Shaping a nanobody for a Streptomyces peptidoglycan-binding domain

How can a binder fit a surface where oily side chains, charged groups and exposed backbone lie side by side? Nonpolar groups favor burial, while polar groups that give up water need new partners. That is the problem posed by this site on a peptidoglycan-binding domain-containing protein from Streptomyces. All structures and binding effects here are computed estimates that experiments would have to confirm.

Target sequence: MITRKRLALATATVALGSGLALGPAAGAFATAPQAAPARAAAEYSCANELYSGTAITKAGSPKKQVAEVQCLLKLFHGYSSLKADGLYGNKTHKAVYSFQKKKFPNKPSEWDGIVGKKTWAKLRAW

Starting nanobody: QVKLQQSGGGLVQPGGSLRLSCAASESIPTNNLMGWYRQAPGNQRELVATITKKGYTYYADSVKGRFTISRDNAKNTVYLQMNNLEPGDTAVYYCNLIVLYGTGRREHYWGQGTQVTVSS

Folding the sequences together gives this model.
Amino acid sequence: MITRKRLALATATVALGSGLALGPAAGAFATAPQAAPARAAAEYSCANELYSGTAITKAGSPKKQVAEVQCLLKLFHGYSSLKADGLYGNKTHKAVYSFQKKKFPNKPSEWDGIVGKKTWAKLRAW
Amino acid sequence: QVKLQQSGGGLVQPGGSLRLSCAASESIPTNNLMGWYRQAPGNQRELVATITKKGYTYYADSVKGRFTISRDNAKNTVYLQMNNLEPGDTAVYYCNLIVLYGTGRREHYWGQGTQVTVSS
């Protein structure tokens, strides 16, 4: 009875010397530096209000104004995966749309993913 | 004035568990957060976890999956169950209440702090 463990030794060798040993040296020197992948996107602190007004808030709105929407959704209304980065992107739009459906049931005209006075009031509701 | 009374904490070995409690002196209207911040020596105070009156939770990435926040509204008390503790969790833990006003203004209330030490 012959029982042997087979240790599979995988040797990966970069052996692409055929055809083109190296691209032009200018390619290596002219290559844009790879962006450092280590930085997480910065978030605003939600500890204090970043914006106290009721201006329409949507894509292209000022960063602190957007971040305040994101803070209120994230910490007070259950959108815990939303980043308060001040960028009104697709995730923020969908979160606002979802929030509006919850707060304005049977009023589809309010479900536009854009924060106006009525949505600000609901975000800050006591 | 709302006062926050903390209990729990102490010394534990890595991999151990602790449970923190924080009782508010009175019932708080809707639209508030209770939770914990922590501060290690030489560091800024950082958010750990929060829970709304309705039960919505938020966790810092460093504690996600290890810590669980819960709330008993009848007792005005919030709990932090801390599992799989690591030396990096060593800090003073502060209970926090945020009351959100209709203008967006946050008003903070703080507990007295309790030491958590994770040491082999």

Residues are numbered sequentially along each chain, without an antibody numbering scheme. At the start, the binder's CDR1 loop meets the target's helical L75 and F76 and its terminal A125 and W126. CDR2 lies along target residues K74 to S80, while CDR3 reaches the C46 to E49 loop and helical E68, L72 and F76. Every substitution is in the binder, and each mutant is made from, and compared with, the best design so far.

In what direction, if any, would K54R+G102R move binding to the target?

Prediction: Downward. Binder K54 in CDR2 sits near target K103, and arginine preserves that pairing of like charges. In CDR3, position 102 only grazes target R124, as glycine or as arginine. Adding positive charge beside a positive residue may be the cost, though the two substitutions cannot be separated.

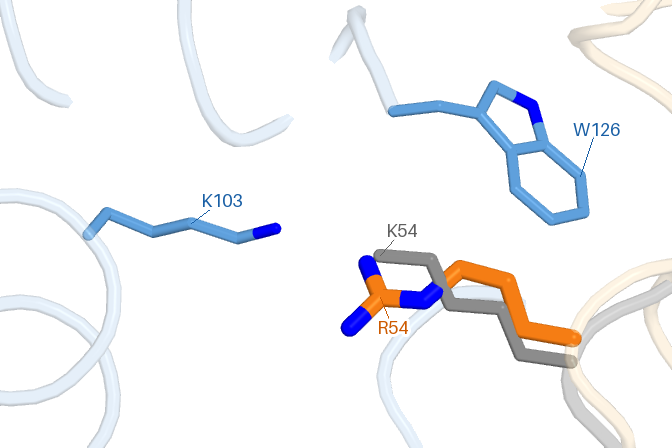
K54R near target K103 and W126, with the old side chain gray, the new one orange and target residues blue. Here and below, any dashes link polar atoms that lie close in one sampled model; a bond that most other predictions lack is treated as absent in the text.

Does R106L make this nanobody a weaker binder of the target?

Prediction: Yes, much weaker. Binder R106 in CDR3 forms a salt bridge with target E68, hydrogen-bonds to the backbone of C46 and rests against A47, N48 and E49. Leucine has neither the charge nor the side-chain hydrogen-bond donors, which probably explains why the mutant cannot be placed reliably on the target.

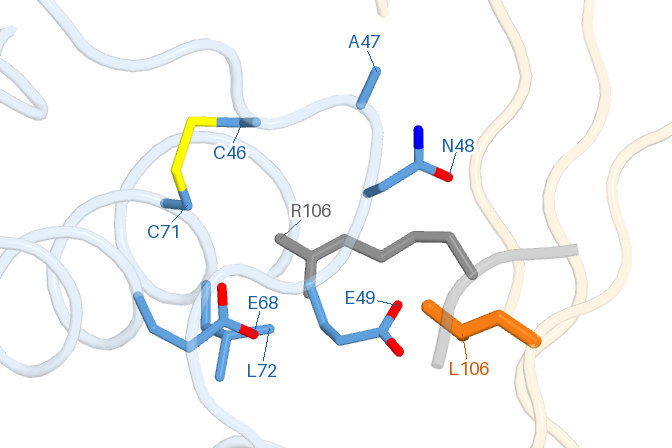
R106L laid onto the earlier pose, with target C46 to E49, E68, C71 and L72.

Is P29I+L33F affinity-enhancing, affinity-reducing or affinity-neutral?

Prediction: Strongly affinity-reducing. Both positions are in CDR1, where P29 has no lasting target contact and L33 nestles against target L75 and F76. The mutant has no dependable binding position. A phenyl ring may fit that spot poorly, but losing proline could also alter the loop.

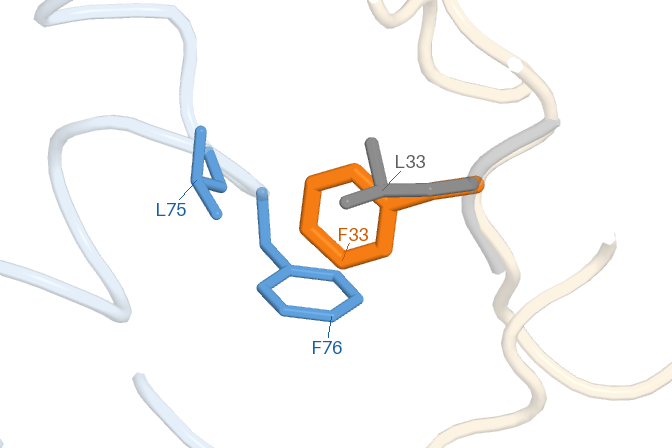
L33F laid onto the earlier pose, with target L75 and F76.

Which way, if at all, would N32F+Y101I move binding?

Prediction: Sharply downward. Position 32 in CDR1 only brushes target F76 before and after, and position 101 in CDR3 loses its faint touch on R124. Binder I98 gains contact with F76, but binder Y58, L100 and R105 lose target L75, L72 and E49, respectively. Such scattered losses suggest that the binder sits less well as a whole.

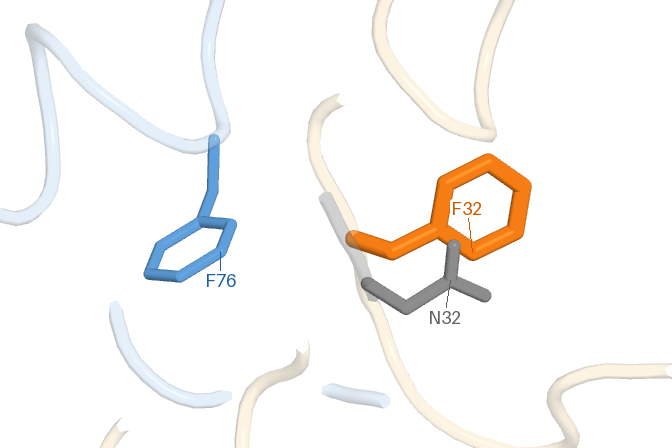
N32F beside target F76.

Does N32Y+Y56M weaken binding?

Prediction: Yes, greatly. Binder N32 only skims target F76, while the ring of Y56 in CDR2 lies against target H77 and G78. Flexible methionine may cover that loop less well than a flat ring, or tyrosine may be too bulky at 32. The mutant's placement is too uncertain to tell.

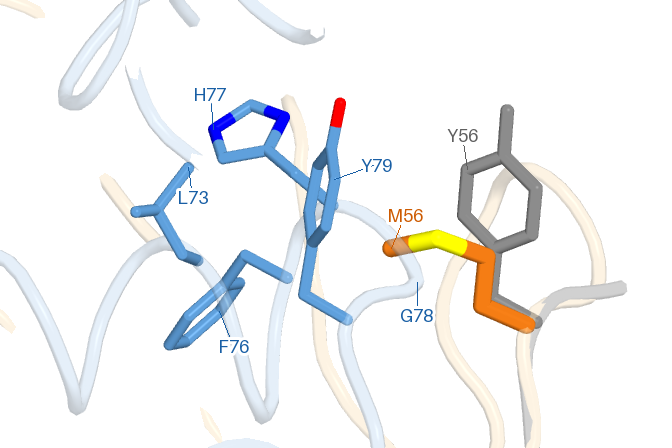
Y56M laid onto the earlier pose, with target L73 and F76 to Y79.

Categorise N32I+L33W: affinity-enhancing, affinity-reducing or affinity-neutral.

Prediction: Strongly affinity-reducing. No trustworthy arrangement replaces the contacts of binder L33 with target L75 and F76, or the light touch of N32 on F76. Tryptophan may crowd a space that suits leucine, although isoleucine at 32 could share the blame.

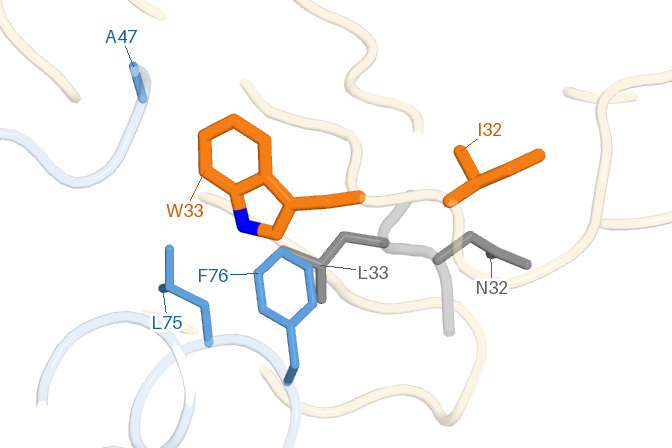
N32I+L33W with target A47, L75 and F76.

In what direction, if any, would T52F move binding?

Prediction: Far downward. The small T52 in CDR2 already lies against target F76, and with phenylalanine the complex no longer takes a reliable shape. Two aromatic rings can pair well, but there is probably too little room for that here.

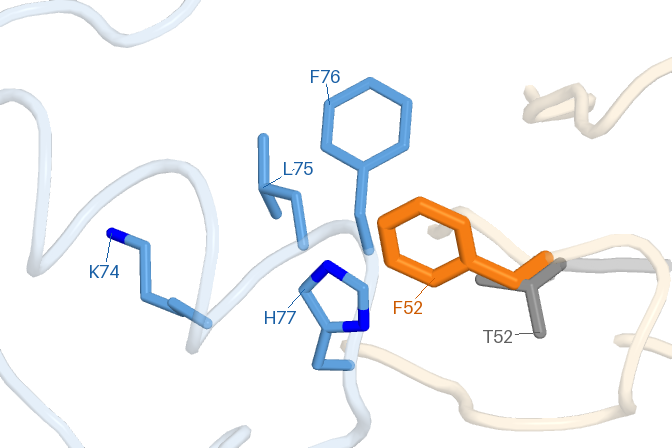
T52F laid onto the earlier pose, with target K74 to H77.

Does I98M make this nanobody a weaker binder?

Prediction: No, a stronger one. Binder I98 in CDR3 scarcely reaches target F76, whereas methionine settles against it. The longer, unbranched side chain probably bridges the gap, and its polarizable sulfur suits an aromatic neighbor. I98M is carried forward in the best design so far.

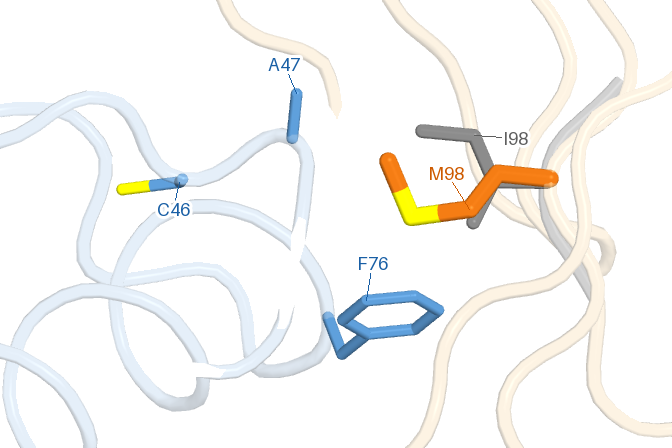
I98M with target C46, A47 and F76.

Is T30R+T52S affinity-enhancing, affinity-reducing or affinity-neutral?

Prediction: Affinity-enhancing. Position 30 in CDR1 only grazes target W126 with either side chain. At 52, threonine's contact with target F76 gives way to serine's lighter touch on L75 and F76. These contacts do not explain the gain. Dropping a methyl group may ease a tight spot, but neither substitution is tested alone. Both are carried forward.

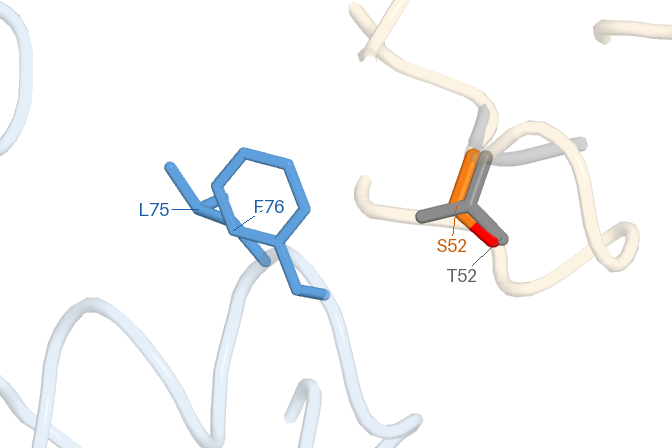
T52S with target L75 and F76, the old binder laid onto the new pose.

Which way, if at all, would N32D+R105K move binding?

Prediction: In no clear direction; it stays about level. Aspartate at 32 brushes target F76 as asparagine does, and lysine at 105 in CDR3 rests against target E49 as arginine does. A salt bridge between binder D61 and target K83 is lost with no evident net cost. Both substitutions roughly conserve shape, which may explain the tolerance. Neither is kept.

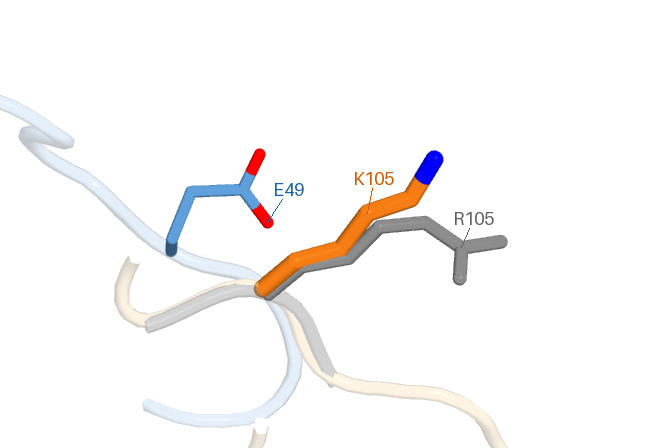
R105K beside target E49.

Does L33G+S52N weaken binding?

Prediction: Yes, greatly. Binder N52 gains a hydrogen bond to the backbone of target F76, but glycine at 33 retains only a trace of leucine's contact with L75 and F76. Binder N31 also loses its contact with F76 and its hydrogen bond to the backbone of A125. The new bond apparently cannot make up for these losses, and asparagine may itself be too large at 52.

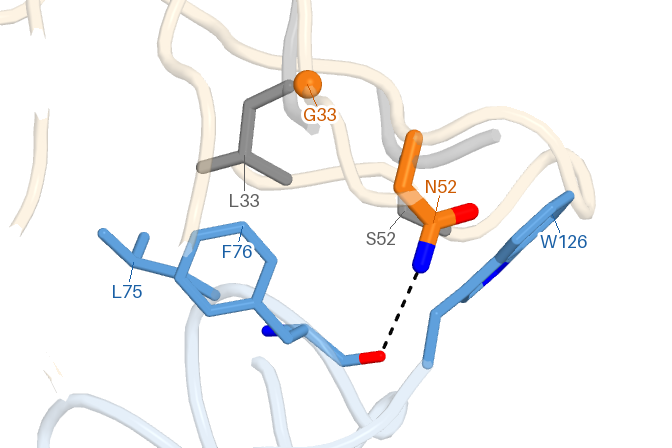
L33G+S52N with target L75, F76 and W126.

Categorise L100Y+R106Q: affinity-enhancing, affinity-reducing or affinity-neutral.

Prediction: Strongly affinity-reducing. In CDR3, L100 lies against target L72, F76 and R124, while R106 holds E68 and the C46 to E49 loop. The mutant finds no convincing position. Glutamine can donate hydrogen bonds but lacks arginine's reach and charge. Given the outcome of R106L, that could be enough, so the effect of tyrosine at 100 remains unknown.

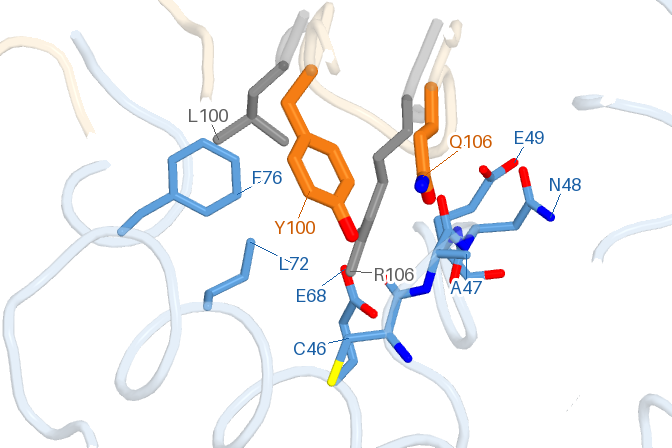
L100Y+R106Q laid onto the earlier pose, with target C46 to E49, E68, L72 and F76.

In what direction, if any, would P29S move binding?

Prediction: Essentially none. Binder P29 has no lasting contact, while serine just reaches target W126 and the binder shifts its position. Proline thus seems dispensable, which points tentatively to L33F in the earlier P29I+L33F loss, although isoleucine may behave differently from serine. P29S is not kept.

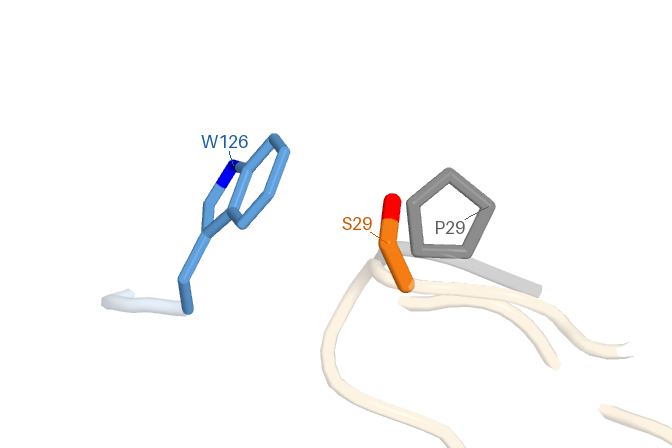
P29S near target W126.

Does T57V make this nanobody a weaker binder?

Prediction: No, binding is about the same. Position 57 in CDR2 makes only glancing contact with target S80 in both designs. Valine has nearly threonine's shape, and the lost hydroxyl seems to do little for the interface. Threonine stays.

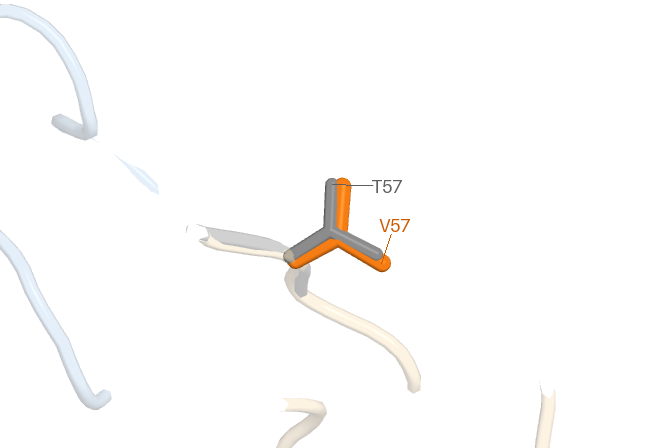
T57V, with no target residue close enough to be drawn.

Is K54E+Y58N affinity-enhancing, affinity-reducing or affinity-neutral?

Prediction: Affinity-enhancing. In CDR2, K54 lies against target W126 and near the like charge of K103. Glutamate removes that repulsion and hydrogen-bonds to W126. Asparagine at 58 keeps tyrosine's contacts with target K74, L75 and S80 and adds a hydrogen bond to the K74 backbone.

Elsewhere, binder N31 gives up its contact with target F76 and its backbone bond to A125 while gaining a hydrogen bond to W126. Binder L100 also gains contact with W126, and the bridge from binder D61 to target K83 is lost. Better-matched polar groups plausibly account for the gain, but the credit belongs to the pair, and both are carried forward.

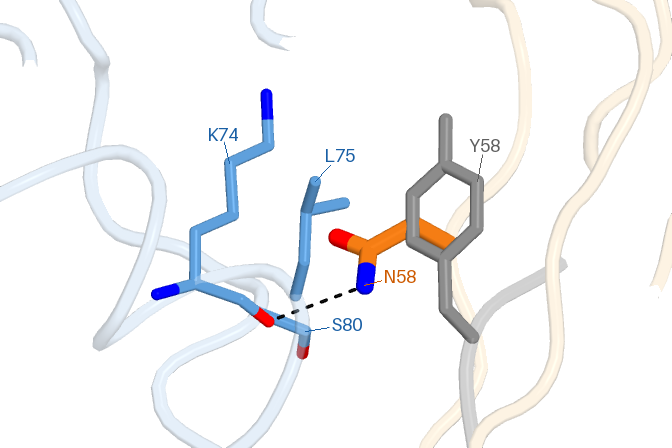
Y58N with target K74, L75 and S80.

Which way, if at all, would H108F move binding?

Prediction: Sharply downward. Binder H108 in CDR3 rests on target A47 and hydrogen-bonds to its backbone. Phenylalanine keeps the contact but has no ring nitrogen to make the bond. Binder N31 regains target F76, yet the hydrogen bonds from binder N31 and E54 to W126 vanish, as does the contact of L100 with it. Histidine's bond may therefore help position the whole binder.

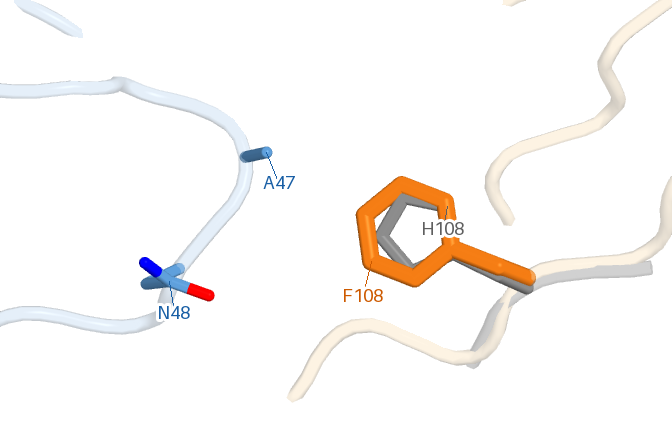
H108F with target A47 and N48.

Does L33F+S52Q weaken binding?

Prediction: Yes, greatly. Binder L33 lies against target L75 and F76, and S52 lightly touches L75. Enlarging both leaves the binder's placement unresolved. Crowding is a plausible cause, consistent with the other mutants that enlarge either position.

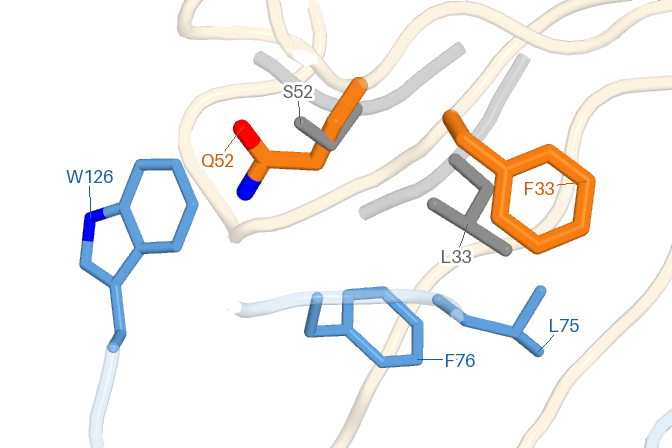
L33F+S52Q with target L75, F76 and W126.

Categorise G102S: affinity-enhancing, affinity-reducing or affinity-neutral.

Prediction: Roughly affinity-neutral. Glycine and serine at this CDR3 position both just skim target R124 and A125. A small, uncharged side chain appears to fit without adding anything useful, and glycine stays.

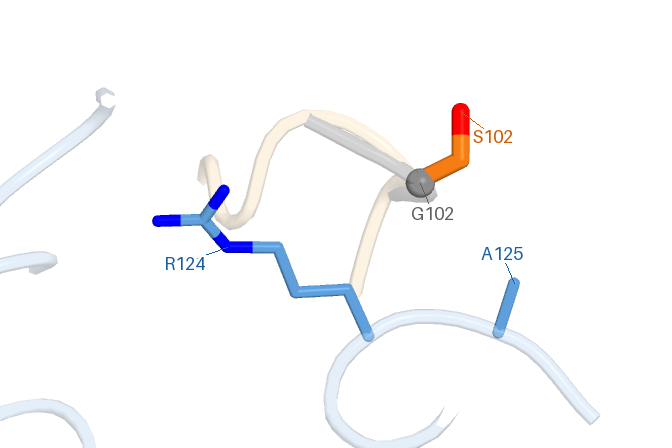
G102S near target R124 and A125.

The best design overall carries T30R+T52S+K54E+Y58N+I98M. It is predicted to bind far better than the starting nanobody, and its interface is modelled with confidence.

Final sequence: QVKLQQSGGGLVQPGGSLRLSCAASESIPRNNLMGWYRQAPGNQRELVATISKEGYTNYADSVKGRFTISRDNAKNTVYLQMNNLEPGDTAVYYCNLMVLYGTGRREHYWGQGTQVTVSS

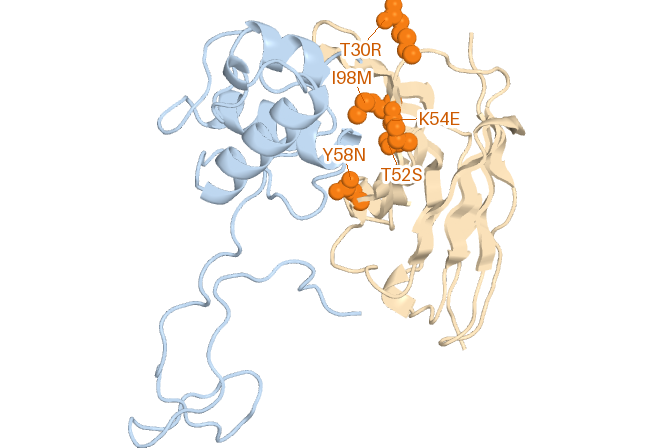
The final complex, with the target pale blue, the binder pale orange and side chains that differ from the start as orange spheres.

What does this target want from a binder? The predictions favor a closely fitted nonpolar cover for target L72, L75 and F76, supplied by binder L33, M98 and L100, with Y56 over F76 to G78. They favor a small residue such as serine at binder position 52. Around this center, they favor precise polar partners: arginine at binder 106 for target E68 and the C46 backbone, and histidine at 108 for the A47 backbone. Binder E54 and N58 are favored as a pair, bonding to target W126 and the K74 backbone, with binder N31 also holding W126.

The predictions argue against bulk at binder 52 and against losing the polar groups at 106 and 108. On the weaker evidence of paired substitutions, they also discourage aromatic rings or glycine at 33, large hydrophobic residues at 32, and positive charge facing target K103 or R124. The modest substitutions tried at binder 29, 32, 57, 102 and 105 are predicted to make little difference.